The target was a virion structural protein from Rhodanobacteraceae.

Target sequence: MSFAPFNVQPVADRIRAGVAGLRLVGLAADYAAVKSLRDFTPPSVYVVLAQETFEGNPPGHGQRGEQVRTAQRGTVAVGVVIVGRNYREQAGAQLSAGMNALIGQVRGVLSGWVPDVPGARPFELQRGDLLQYDDSTALWCDVWKTQTFIGAGAQ

Starting binder: RDRDRDRDRNKFFLLFLLSFSLSMLEDAEEKGEKEAAIEEAAKNIKDKVKEYGFKDYEGVDFEDFFRKKGYDPSKTPEELFDDLEDYKRRQ

Folding the sequences together gives this model.
């Protein structure tokens, strides 16, 4: 039972354990500290909590000043930023085969995975997007969806 | 300069947030729910800017930014970031 924001550390731990060869798996602050593409350490992954949205509580009969025991279901969007070397085999391609393979490896360890969080649902890929690239480095983001509960309610 | 360096250290996180916001707006436009999505996207990015202490982006009217520059299906997250920088400069 927790009232804290969704903890993304287990997501980072799963990626580190399941994807060989990563030089770094970081969190939001690690990602926010990077200033240019050349400062990344490919291959690497950063896990960021993108958004939580919660359903409203059912109407209750709590008295003024009382803390009523309730629960709220939340939908959680987790961003997974994947940084890879992008030495493309054909000059016109956006991504190298190596970068595409790295994205696939990360997707393989997360797809359908159920986080050890009460009320969690299997991780579901919501969207993939290329954030930026140059001749050596690509920055890709997948957004994953899961659920959580906040409060002291349902078991 | 130090000021310019501080602005640059927020770029990749903003790229992530803008990319996420763009997907929300594109999905909502297909469903005719664009105005609600603009409010939600603006709130989300504003909350993250405050949470992570991106001082250069505190006070930015993200709702107005999305309404005026919005999204263009042909834009990349980097192009949208450049639009945001231009929007800030004119404020």

All structures and binding changes described here were computed predictions, not laboratory measurements.

The first mutant carried F20L in helix 1 of the binder, where F20 lay against target A50, Q51, A77 and V143. The predicted consequence was weaker binding than that of the starting design, which remained the baseline. Leucine reached only A50, and several contacts elsewhere were lost, including a hydrogen bond from binder K48 to the target backbone. In this setting, the smaller side chain probably left part of the patch uncovered.

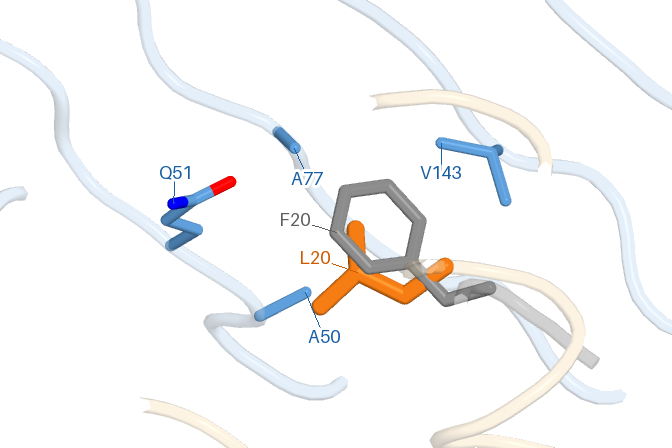
F20L beside target A50, Q51, A77 and V143, with the old side chain in gray, the new one in orange and target residues in blue. The close-ups each come from a single predicted structure, whose polar contacts are dashed; the description keeps to bonds found in a majority of the models.

The next mutant combined R9P and F16R in helix 1. R9 had touched target K35, while F16 had covered target V48, A50, G79 and C141. This was likely a far poorer binder than the baseline and was discarded. It could not be placed reliably on the target, so its contacts were unknown. Proline can disrupt a helix, and arginine is costly to bury against a nonpolar surface, so either edit could have been responsible.

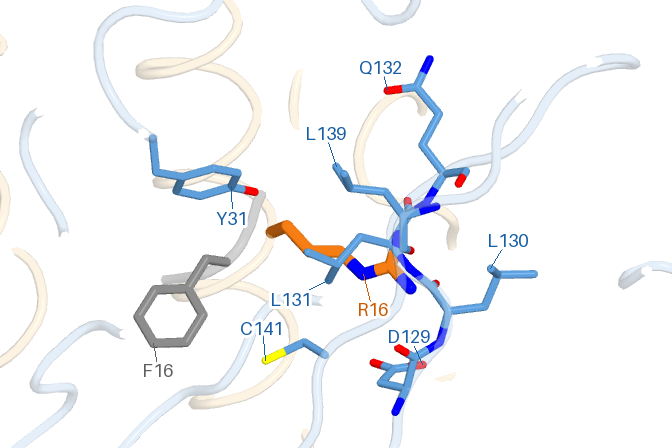
F16R, overlaid on the earlier design's pose, with target Y31, D129, L131, L139 and C141.

L15F changed a helix 1 leucine that only grazed target L131 and Q132. Predicted binding deteriorated relative to the baseline, and leucine stayed. The phenylalanine made fuller contact with both target residues, so the contacts did not explain the loss. Touching more of the target did not by itself make a better design.

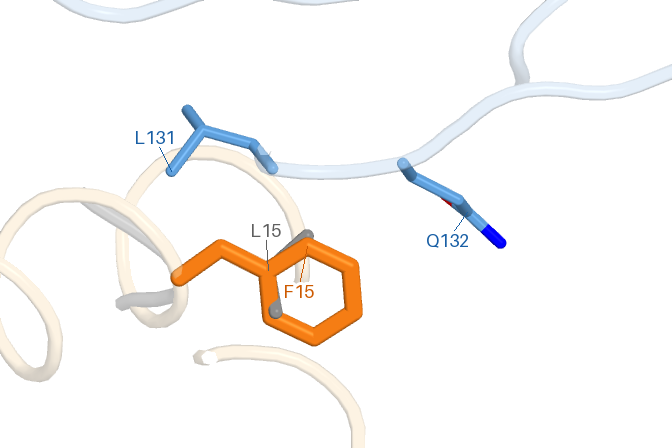
L15F beside target L131 and Q132.

L15W was then paired with E78Q in helix 4. Both original residues sat at the edge of contact with target L131 and Q132. In this binder, the pair sharply reduced predicted binding and was dropped. No dependable bound arrangement emerged. Together with L15F, this suggested that position 15 had little tolerance for aromatic bulk, although E78Q may have contributed.

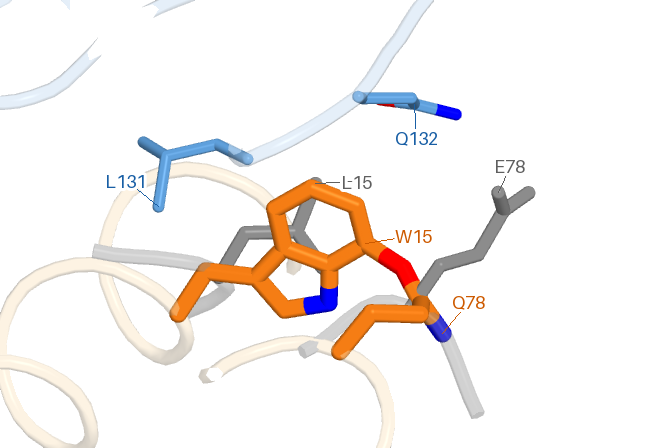
L15W and E78Q beside target L131 and Q132.

Another mutant joined N44L in helix 2 to E78L in helix 4. N44 had brushed target A50 and Q51, and E78 had brushed target L131 and Q132. With the leucines swapped in, the design was expected to bind much like the baseline, which was retained. L44 made only faint contact with A50, as did L78 with L131, and binder K48 lost its hydrogen bond. Both leucines were probably too peripheral to bury much surface.

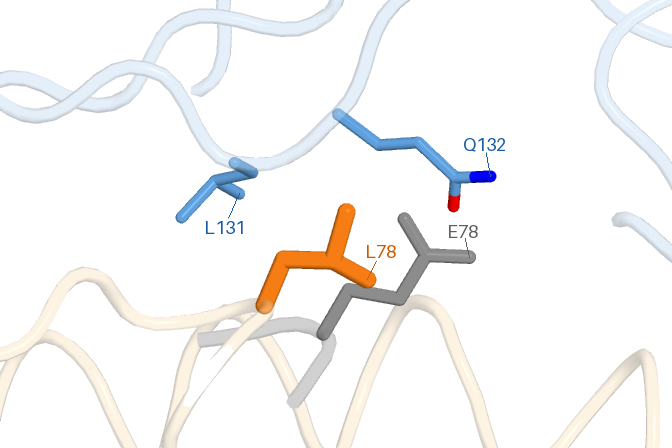
E78L beside target L131 and Q132.

P77E and E78Y altered neighbours in helix 4, where P77 rested on target D129 and L131 and E78 skimmed target L131 and Q132. Edited this way, the binder was predicted to bind less strongly, and neither edit was kept. E77 formed a salt bridge with target R127 but also sat near the like charge of D129, while Y78 lay against L131 and Q132. Repulsion, or the loss of proline's rigidity and its contact with L131, may have outweighed the gains.

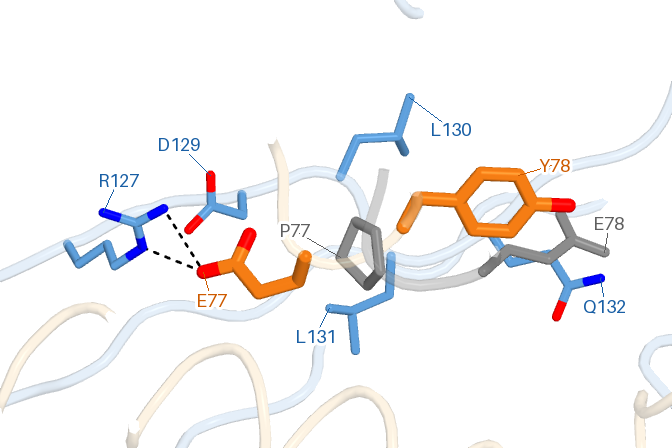
P77E and E78Y with target R127, D129, L130, L131 and Q132.

The next mutant carried F12L and S23A in helix 1 and K48W in helix 2. F12 had contacted target Y31, K35, S36, L37, F40 and L139, S23 had touched target R127, and K48 had hydrogen-bonded to the backbone of target L49. The predicted result was stronger binding, and this mutant became the baseline.

L12 kept the backbone hydrogen bond from position 12 to target Y31 and covered a smaller patch, at S36 and F40. A23 nestled against target Q126, R127 and V143, with its backbone hydrogen-bonded to Q126, and W48 lay on target A28 and V48. Binder R9 also gained hydrogen bonds to the target backbone. Smaller side chains may have let helix 1 settle differently while tryptophan covered nonpolar surface, but no edit could be credited alone.

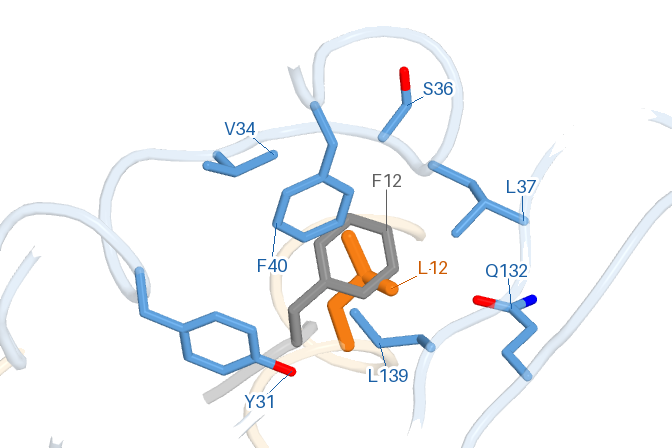
F12L among target Y31, V34, S36, L37, F40, Q132 and L139.

F20V returned to the helix 1 phenylalanine, which now touched target A50, Q51 and A77. This was likely a better binder than the baseline, and valine was carried forward. V20 touched only A50, but binder F16 regained contact with that residue and binder N44 hydrogen-bonded to its backbone. Leucine had also touched only A50 and had fared worse, so shrinking the side chain was not a sufficient explanation. Valine's compact shape, the intervening edits or both may have let its neighbours fit more closely.

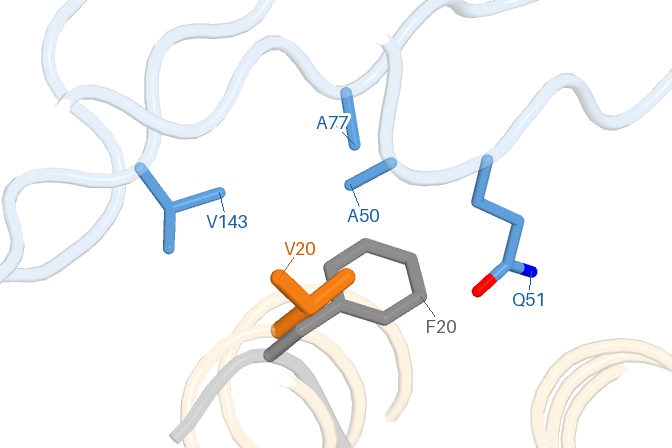
F20V beside target A50, Q51, A77 and V143.

S19Y and A23D came together in helix 1. S19 had hydrogen-bonded to target D129, and A23 had sat against target R127 and V143. Modelled binding fell far below the baseline, and the pair was rejected. Yet Y19 spread across target R127, D129, L131, C141 and V143 and made new hydrogen bonds, while D23 formed salt bridges with target R127 and K145. These gains did not explain the outcome. Binder L15, F16 and L22 each lost contact with part of the target, hinting that added bulk or charge had disturbed the seating of the helix.

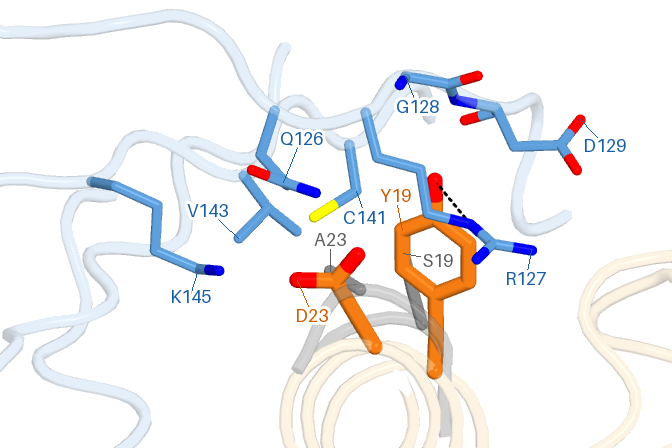
S19Y and A23D with target R127, G128, D129, C141, V143 and K145.

R9V in helix 1 was combined with K75D and T76D in the loop before helix 4. R9 had hydrogen-bonded to the backbone of target A32 and K35, the K75 backbone had bonded to target R127, and T76 had no steady partner. These edits reduced the binder's predicted affinity and were set aside. V9 made no lasting contact, D75 kept its backbone bond, and D76 scarcely reached R127. Binder P73 also lost its backbone bond to R127, so missing hydrogen bonds at either site could have mattered.

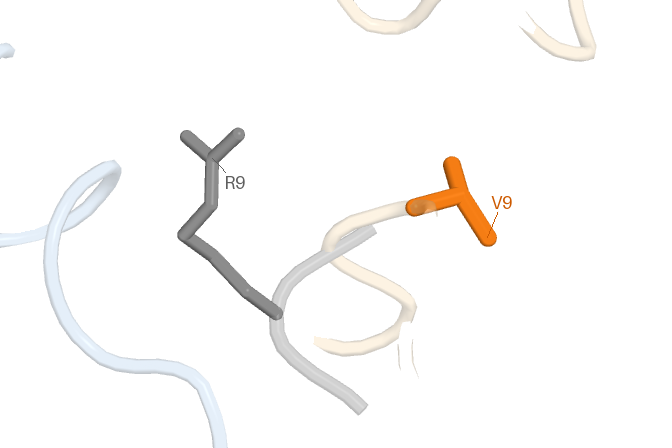
R9V, with the old binder overlaid on the new pose and no target residue near enough to be drawn.

S19A removed the helix 1 hydroxyl that bonded to target D129. With alanine in place, the binder ended up about level with the baseline in predicted binding, and serine stayed. A19 touched target C141 instead. The hydrogen bond was apparently dispensable, or a small nonpolar contact made up for it.

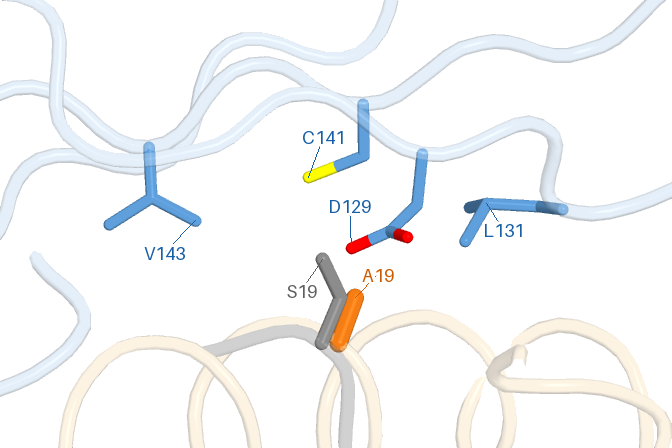
S19A beside target D129, L131, C141 and V143.

F16N replaced the helix 1 ring that by then covered target Y31, V48, A50, G79, V81 and C141. So edited, the binder was expected to hold the target less strongly, and phenylalanine was retained. N16 reached only Y31 and V81. A short polar side chain probably could neither fill this largely hydrophobic site nor recover the cost of shedding its water.

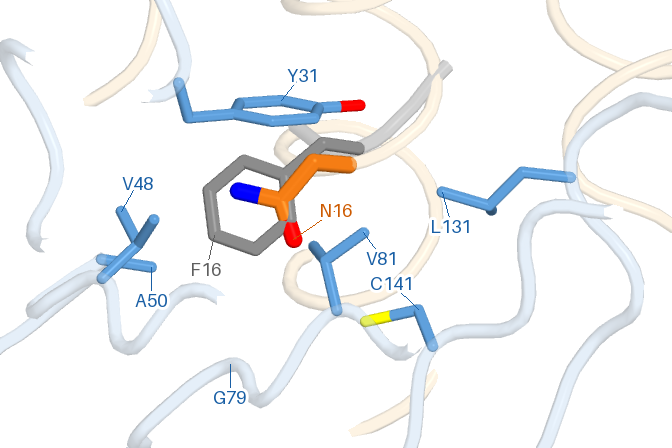
F16N among target Y31, V48, A50, G79, V81 and C141.

R9E and M24E placed glutamates in helix 1. R9 had leaned on target K35 and bonded to the backbone of A32 and K35, while M24 had touched target A77. The computed consequence was strengthened binding, and both edits entered the baseline. E9 still touched K35, without the hydrogen bonds, and E24 had no steady partner, so the contacts offered no clear explanation. A negative charge might have suited the vicinity of K35 better than arginine did, but no salt bridge appeared and neither edit was tested alone.

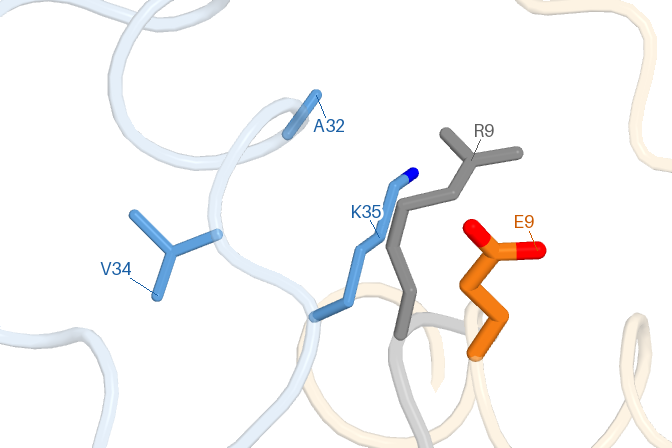
R9E beside target A32, V34 and K35.

F16H and L22S were tried together in helix 1. F16 occupied the hydrophobic site around target V48, V81 and C141, and L22 lay along target R127. The mutant was likely a much poorer binder than the baseline and was not kept. Its placement was too uncertain to reveal contacts. Histidine's smaller, more polar ring plausibly suited the site poorly, as asparagine seemed to, though losing the leucine may also have hurt.

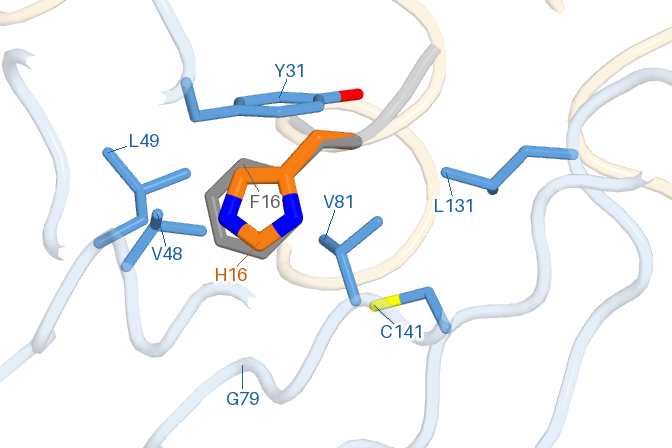
F16H among target Y31, V48, G79, V81 and C141.

Another mutant combined E9D and D27Y in helix 1 with P73Q in the loop. E9 had contacted target K35, D27 had grazed target Q126, and the P73 backbone had hydrogen-bonded to target R127. Predicted binding declined, leaving the baseline unchanged. Y27 settled against Q126, but D9 hardly reached K35 and Q73 lost the bond to R127. The shorter acid or a loop loosened by removing proline may have cost more than tyrosine added.

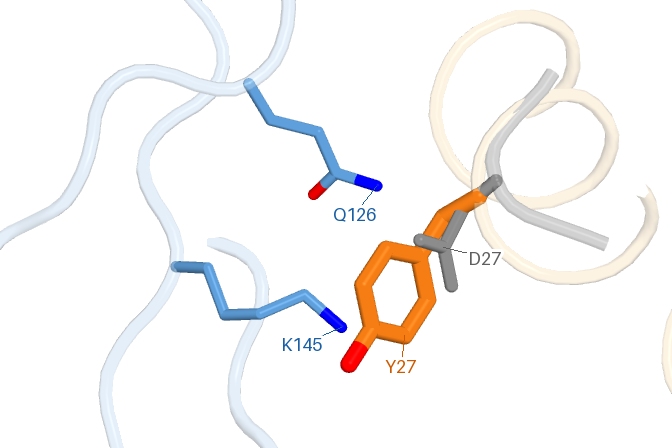
D27Y beside target Q126 and K145.

F13L, F16Q and V20Y changed one face of helix 1. F13 had rested on target Y31 and A32, F16 on the hydrophobic site around target V48 and C141, and V20 on target A50. In this binder, the edits greatly reduced predicted binding and were discarded. No trustworthy pose was obtained. The loss matched the other polar replacements of F16, although the changes at 13 and 20 could have shared the blame.

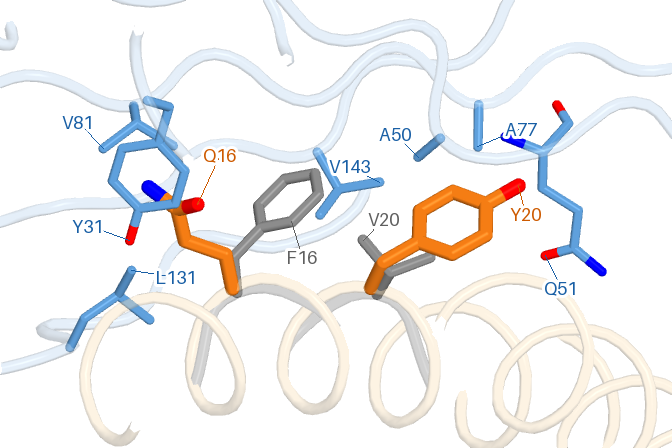
F16Q and V20Y, overlaid on the earlier design's pose, with target Y31, A50, Q51, A77, V81 and V143.

The best design overall was therefore the one carrying R9E, F12L, F20V, S23A, M24E and K48W. It was predicted to bind far better than the starting design, and its interface was modelled with confidence.

Final binder: RDRDRDRDENKLFLLFLLSVSLAELEDAEEKGEKEAAIEEAAKNIKDWVKEYGFKDYEGVDFEDFFRKKGYDPSKTPEELFDDLEDYKRRQ

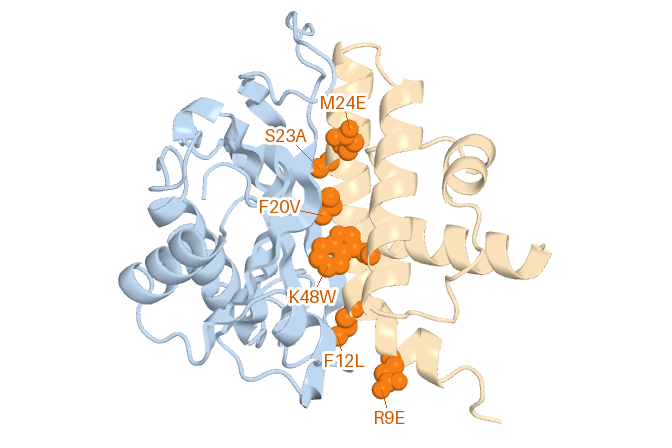
The final complex, with the target in pale blue, the binder in pale orange and side chains that differ from the start as orange spheres.

The predictions favored a binder that laid the largely nonpolar face of helix 1 across the target's strands. The clearest requirement was a large hydrophobic side chain at binder position 16, where phenylalanine covered target Y31, V48, A50, G79, V81 and C141. Every mutant with a polar or charged replacement there fared worse. Binder L12 and F13 extended the interface toward target Y31, A32 and F40, and W48 covered target A28 and V48 from helix 2, though their separate contributions were not established.

Around that core, the predictions favored modest side chains on the binder: leucine over an aromatic at 15, serine or alanine at 19, alanine at 23 and, in the edited background, valine at 20. Target R127 was held by binder L22 and A23, a salt bridge from E26 and backbone hydrogen bonds from P73 and K75, while binder P77 rested on target D129 and L131. Glutamates at binder positions 9 and 24 were favored as a pair. On the evidence of combined edits, the changes to avoid were bulk at 19 together with charge at 23, and replacement of the prolines at 73 and 77, even where the new residues offered extra contacts.